# A nanobody against a DUF721 domain

## The site

A surface that mixes exposed hydrocarbon with charged groups poses a chemical problem: a binder must cover the former without leaving the latter stripped of water and unpaired. The site studied here, on a DUF721 domain-containing protein from the Parcubacteria group, was such a surface, formed by helices and adjoining loops.

Target sequence: MDGIGKYLKRFKTLSNPQKTVAEELNAVLKEKGIPEVKLSFRDGVVYLKTHSVIKSEILLNQENILLSLNSRLEKRDIRVTRIV

Starting nanobody sequence: QVQLQESGGGLVQAGGSLRLSCAASGSISSLNRMGWYRQAPGKQRELVAHSWLGGIIAYADSVKGRFTISRDNAKNTVYLQMNSLKPEDTAVYYCNARRIIGSLSALEYWGQGTQVTVSS

All structures and outcomes were computed, and none was tested experimentally. Numbering is sequential along each chain and follows no antibody scheme.

In the starting model, the binder's Arg33 (CDR1) and Arg98 (CDR3) formed salt bridges with target Glu57, and its framework Asp61 paired with target Lys30. CDR2 covered the target's Gly33, Pro35, His51, Val53 and Ile54, while CDR3 reached target Ser56 and Leu60. Each design was built on, and compared with, the best one so far, called the reference.

## The helical face around target Glu57

The first design was L53Y/R98K/A106K. In CDR2, Leu53 had grazed target His51 and Val53; in CDR3, Arg98 had packed and paired with target Glu57, and Ala106 had rested on target Leu60. The design was predicted to bind about as well as the reference, which was retained. Lys98 kept the salt bridge, suggesting that either cation could serve. Tyr53 only brushed target Val53 and Lys106 found no steady partner, but the binder's Trp52 gained a hydrogen bond to Glu57, perhaps offsetting the lost packing.

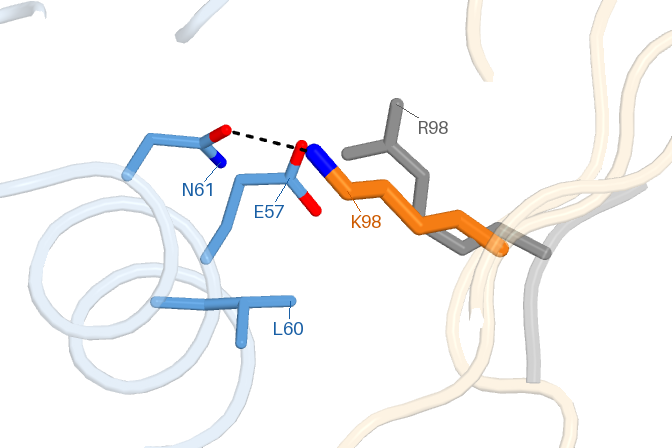
R98K beside target Glu57, Leu60 and Asn61, with the old side chain gray, the new one orange and target residues blue. Dashes in these pictures mark polar contacts in a single prediction; a bond that most other predictions lack is treated as absent in the text.

I100H/S103T/E108D altered CDR3, where Ile100 had packed against target Ser56, Ser103 had skimmed target Leu60 and Glu108 had lacked a stable contact. The predicted effect was favorable, and this design became the reference. His100 packed against target Ser56 and Glu57 and hydrogen-bonded to the latter, while Arg98 kept only its salt bridge. Thr103 and Asp108 behaved like their predecessors. An imidazole plausibly suited this polar patch better than hydrocarbon, although the edit was not isolated.

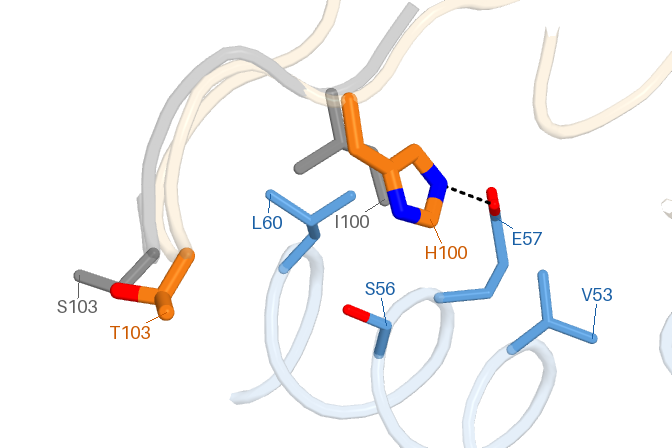
I100H and S103T with target Val53, Ser56, Glu57 and Leu60.

N32S/L53F/A106M replaced light contacts: CDR1 Asn32 with target Val53, Leu53 with target His51 and Val53, and Ala106 with target Leu60. The computed verdict was unfavorable. Ser32 packed on Val53 and Met106 on Leu60, but Phe53 had no steady contact. Closer packing therefore guaranteed no gain, and the contacts did not identify the cause.

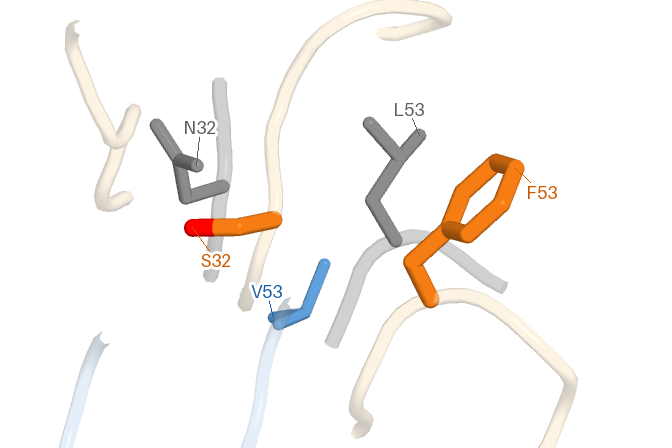
L53F and N32S near target Val53.

S105N changed a CDR3 serine that just reached target Leu60. Modelled binding was about as strong as in the reference, which stayed in place. Asn105 made the same glancing contact, so this exchange of small polar residues seemed to be tolerated.

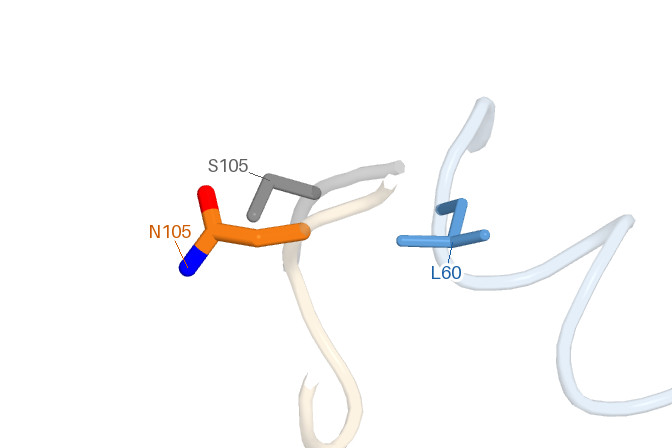
S105N beside target Leu60.

## The target's Pro35 loop and the Leu60 margin

In I57P/A58D/R98Y, the CDR2 residues Ile57 and Ala58 had lain lightly against target Pro35, Ala58 also near target Gly33, and Arg98 had paired with target Glu57. A large impairment was predicted, and no reliable pose emerged. Tyrosine could not preserve the salt bridge, proline may have distorted CDR2, and aspartate may have brought an unpaired charge to the target's loop.

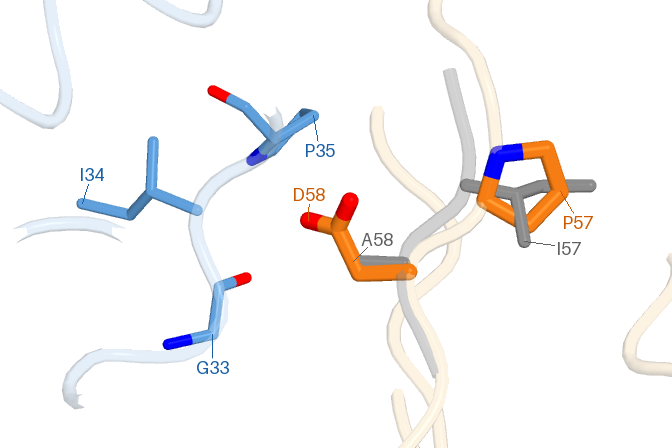
A58D and I57P, laid onto the earlier design's pose, with target Gly33, Ile34 and Pro35.

A58S alone changed the alanine bordering target Gly33 and Pro35. It made the nanobody a better predicted binder and was carried forward. Ser58 made the same faint contacts, which left the gain unexplained, though a small hydroxyl could suit exposed loop backbone.

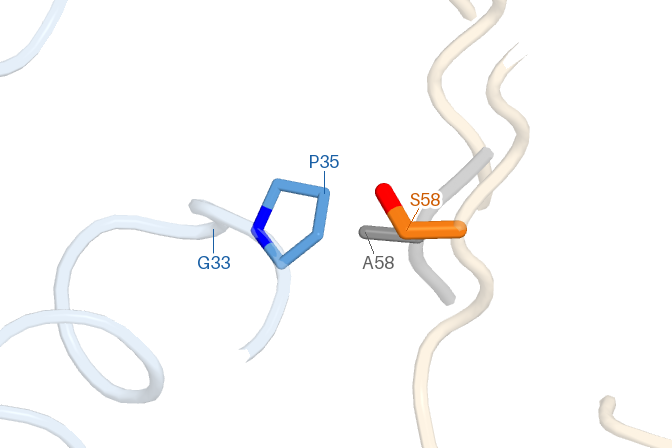
A58S beside target Gly33 and Pro35.

W52H/L53Y/I56L reworked CDR2. Trp52 had covered target Ile34, Pro35, Val53, Ile54 and Glu57; Leu53 had packed on target Val53, and Ile56 on target Pro35, His51 and Ile54. The predicted effect was strongly unfavorable, with no dependable pose. Because Tyr53 had appeared in a neutral design, suspicion fell more on the smaller, polar His52 and the differently branched Leu56.

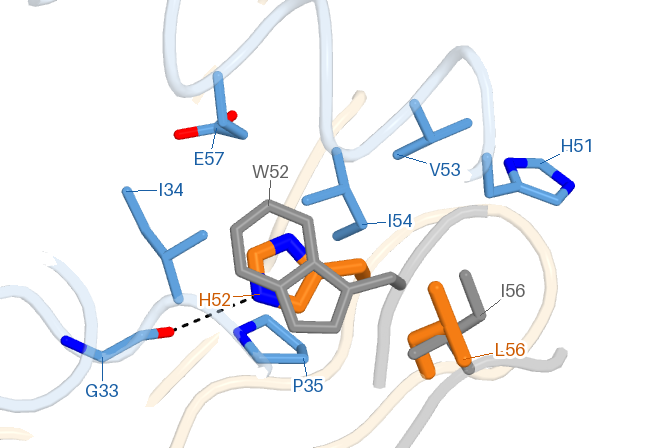
W52H and I56L with target Gly33, Ile34, Pro35, His51, Val53, Ile54 and Glu57.

S105P returned to the binder serine at the edge of target Leu60. The computed verdict was strongly unfavorable, and the binder could not be placed with confidence. Since asparagine had been accepted here, proline's restricted backbone and missing amide hydrogen probably disturbed the shape of CDR3.

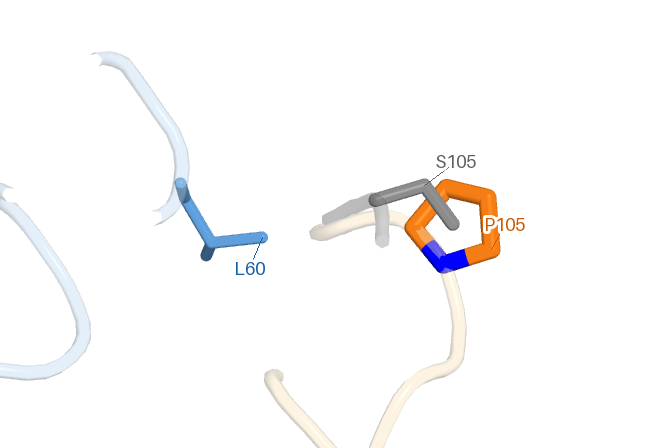
S105P near target Leu60.

I56T/L104G/S105D combined an edit to Ile56, which had packed on target Pro35, His51 and Ile54, with edits to CDR3 residues grazing target Leu60. Modelled binding was weaker than in the reference. Thr56 held only Pro35, whereas Gly104 and Asp105 still brushed Leu60. Reduced nonpolar coverage was a likely cause, although loop flexibility or the added charge may have contributed.

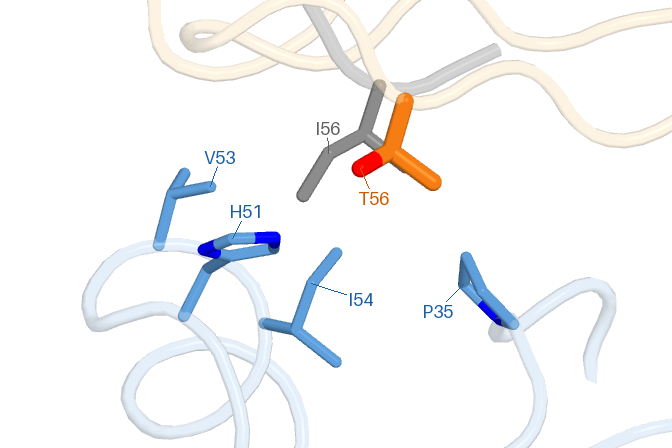
I56T with target Pro35, His51, Val53 and Ile54.

## The patch around target Ile54 and the flanking binder loops

W52F exchanged the indole that spanned target Ile34, Pro35, Val53, Ile54 and Glu57. Enhanced binding was predicted, and the design became the reference. Phe52 packed on Pro35, Ile54 and Glu57, and the binder's Ser58 now packed against Pro35. The smaller ring may have let CDR2 seat more closely while remaining hydrophobic.

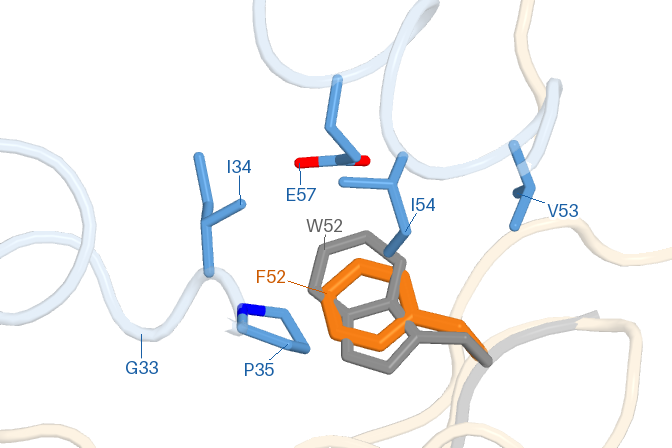
W52F with target Gly33, Ile34, Pro35, Val53, Ile54 and Glu57.

N32L/F52W/S105W edited that phenylalanine together with Asn32 and Ser105, which lightly touched target Val53 and Leu60, respectively. The result was a far poorer predicted binder, without a credible pose. Trp52 had supported a pose before, so added bulk at the flanking positions may have compounded its cost.

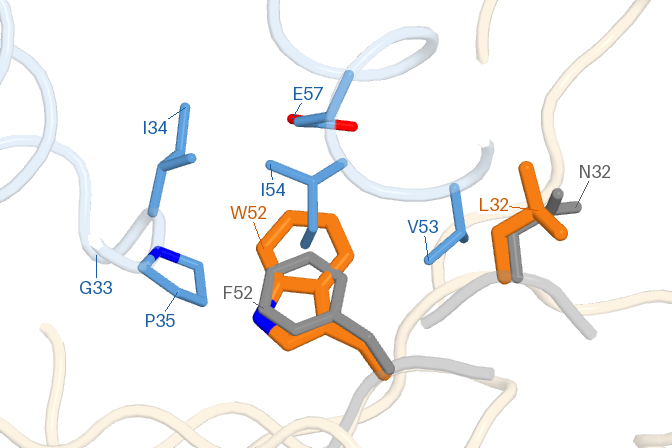
F52W and N32L with target Gly33, Ile34, Pro35, Val53, Ile54 and Glu57.

L31F/G102S/L104S was more peripheral: CDR1 Leu31 and CDR3 Gly102 had made no steady contact, and Leu104 had skimmed target Leu60. The predicted effect was favorable, and all three edits were kept. Phe31 stayed off the target, both serines brushed Leu60, and the binder's Arg98 gained packing against it. The benefit may have come indirectly, through loop conformation.

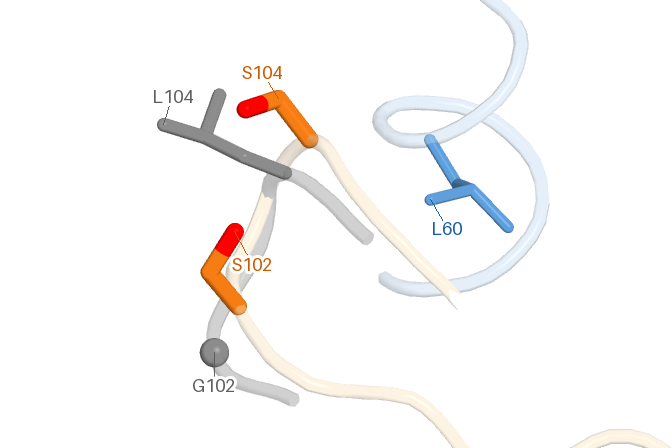
L104S and G102S near target Leu60.

F31L/F52W/S104L restored earlier residues. Phe31 had lacked a partner, Phe52 had packed on target Pro35, Val53, Ile54 and Glu57, and Ser104 had grazed target Leu60. The computed verdict was strongly unfavorable. The replacements made the same contacts, but Arg98 shifted its packing from Leu60 to Glu57, Ala106 lost its packing on Leu60, and His100 lost a hydrogen bond it had by then formed with target Ser56. CDR3 seemed to sit less well.

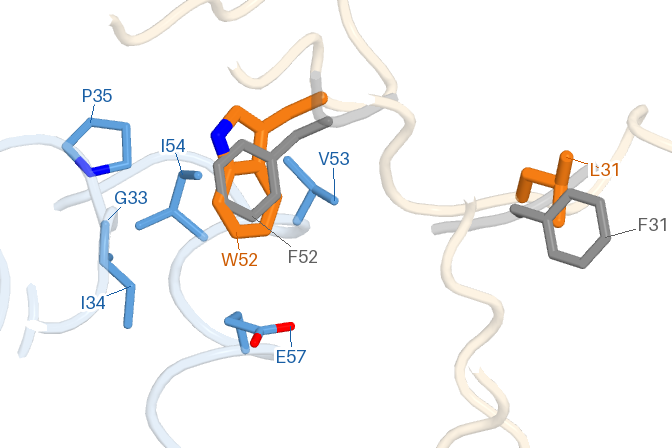
F52W and F31L with target Gly33, Ile34, Pro35, Val53, Ile54 and Glu57.

N32D/F52W/T103S paired the same ring exchange with edits to Asn32, lightly touching target Val53, and Thr103, lightly touching target Leu59 and Leu60. Modelled binding was far weaker than in the reference. Asp32 packed on Val53, and Ser103 packed on Leu59 and formed a backbone hydrogen bond with Leu60. Trp52 kept the ring's contacts, but His100 again lost its bond to target Ser56. The shared tryptophan was the natural suspect.

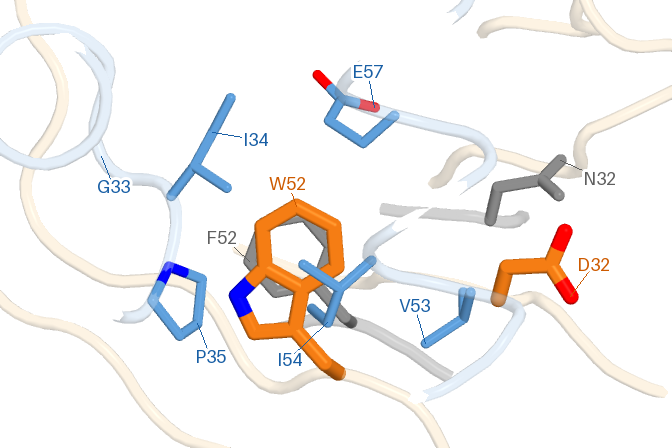
F52W and N32D with target Gly33, Ile34, Pro35, Val53, Ile54 and Glu57.

F52W was then made alone, replacing the ring on target Pro35, Val53, Ile54 and Glu57. A large impairment was predicted. Trp52 additionally reached target Ile34, yet the binder's Arg98 and Ala106 both lost their packing on target Leu60. This edit was thus sufficient for the loss, possibly because the larger ring shifted the binder at the expense of CDR3.

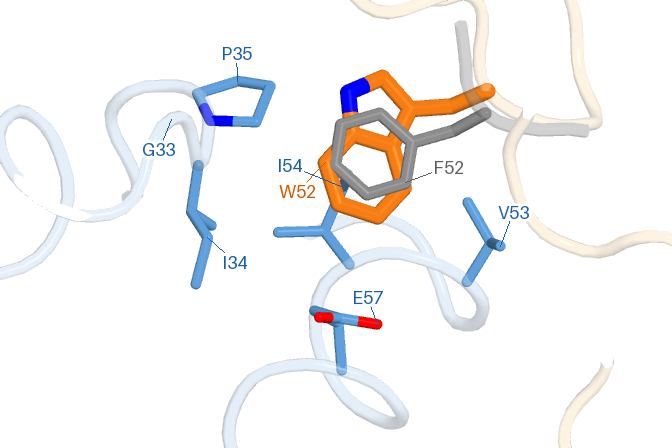
F52W alone with target Gly33, Ile34, Pro35, Val53, Ile54 and Glu57.

F52Y/I56D/I57H changed the same ring, along with Ile56, packed on target Pro35, His51 and Ile54, and Ile57, at the edge of Pro35. It gave a far poorer predicted binder with no trustworthy pose. All three edits added polarity, and burying a carboxylate at position 56 was probably especially costly.

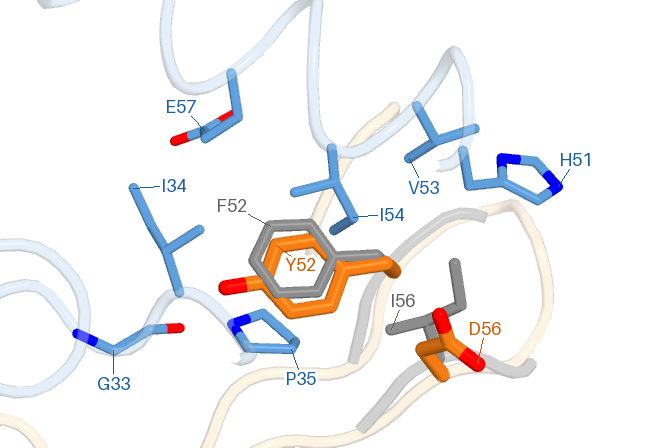
F52Y and I56D, laid onto the earlier design's pose, with target Gly33, Ile34, Pro35, His51, Val53, Ile54 and Glu57.

H50T/F52I/S105V replaced CDR2 His50, which had packed against target Gly33 and hydrogen-bonded to its backbone, along with Phe52 on its nonpolar patch and Ser105 beside target Leu60. The predicted effect was strongly unfavorable, and the pose was uncertain. Threonine may have been too short to reach Gly33, and isoleucine lacked a flat ring, but these effects were not separated.

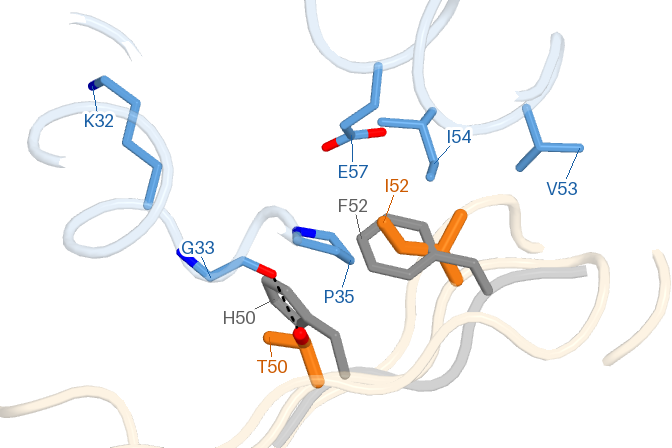
F52I and H50T with target Lys32, Gly33, Pro35, Val53, Ile54 and Glu57.

## What the target asks of a binder

The best design carried L31F/W52F/A58S/I100H/G102S/S103T/L104S/E108D. It was predicted to bind far better than the starting nanobody, with moderate confidence in the modelled interface.

Final nanobody sequence: QVQLQESGGGLVQAGGSLRLSCAASGSISSFNRMGWYRQAPGKQRELVAHSFLGGIISYADSVKGRFTISRDNAKNTVYLQMNSLKPEDTAVYYCNARRHISTSSALDYWGQGTQVTVSS

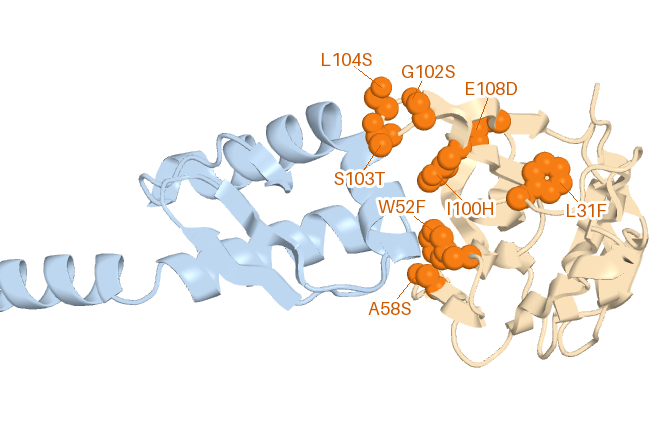
The final complex, with the target pale blue, the binder pale orange and side chains that differ from the start as orange spheres.

The predictions favored a hydrophobic CDR2 of restrained size, with Phe52, Leu53 and Ile56 covering target Pro35, His51, Val53 and Ile54. Beside it, the binder's His50 and small polar Ser58 hydrogen-bonded to the backbone of target Gly33, and its Asp61 paired with target Lys30. Target Glu57 was met by the binder's cationic Arg33 and Arg98, and by His100, which also bonded to target Ser56. Arg98, His100 and Ala106 covered target Leu60.

The clearest single edits to avoid were tryptophan at binder position 52 and proline at 105. With less certainty, because they came in combinations, the predictions also disfavored polar residues at 56, replacement of His50 and loss of the positive charge at 98.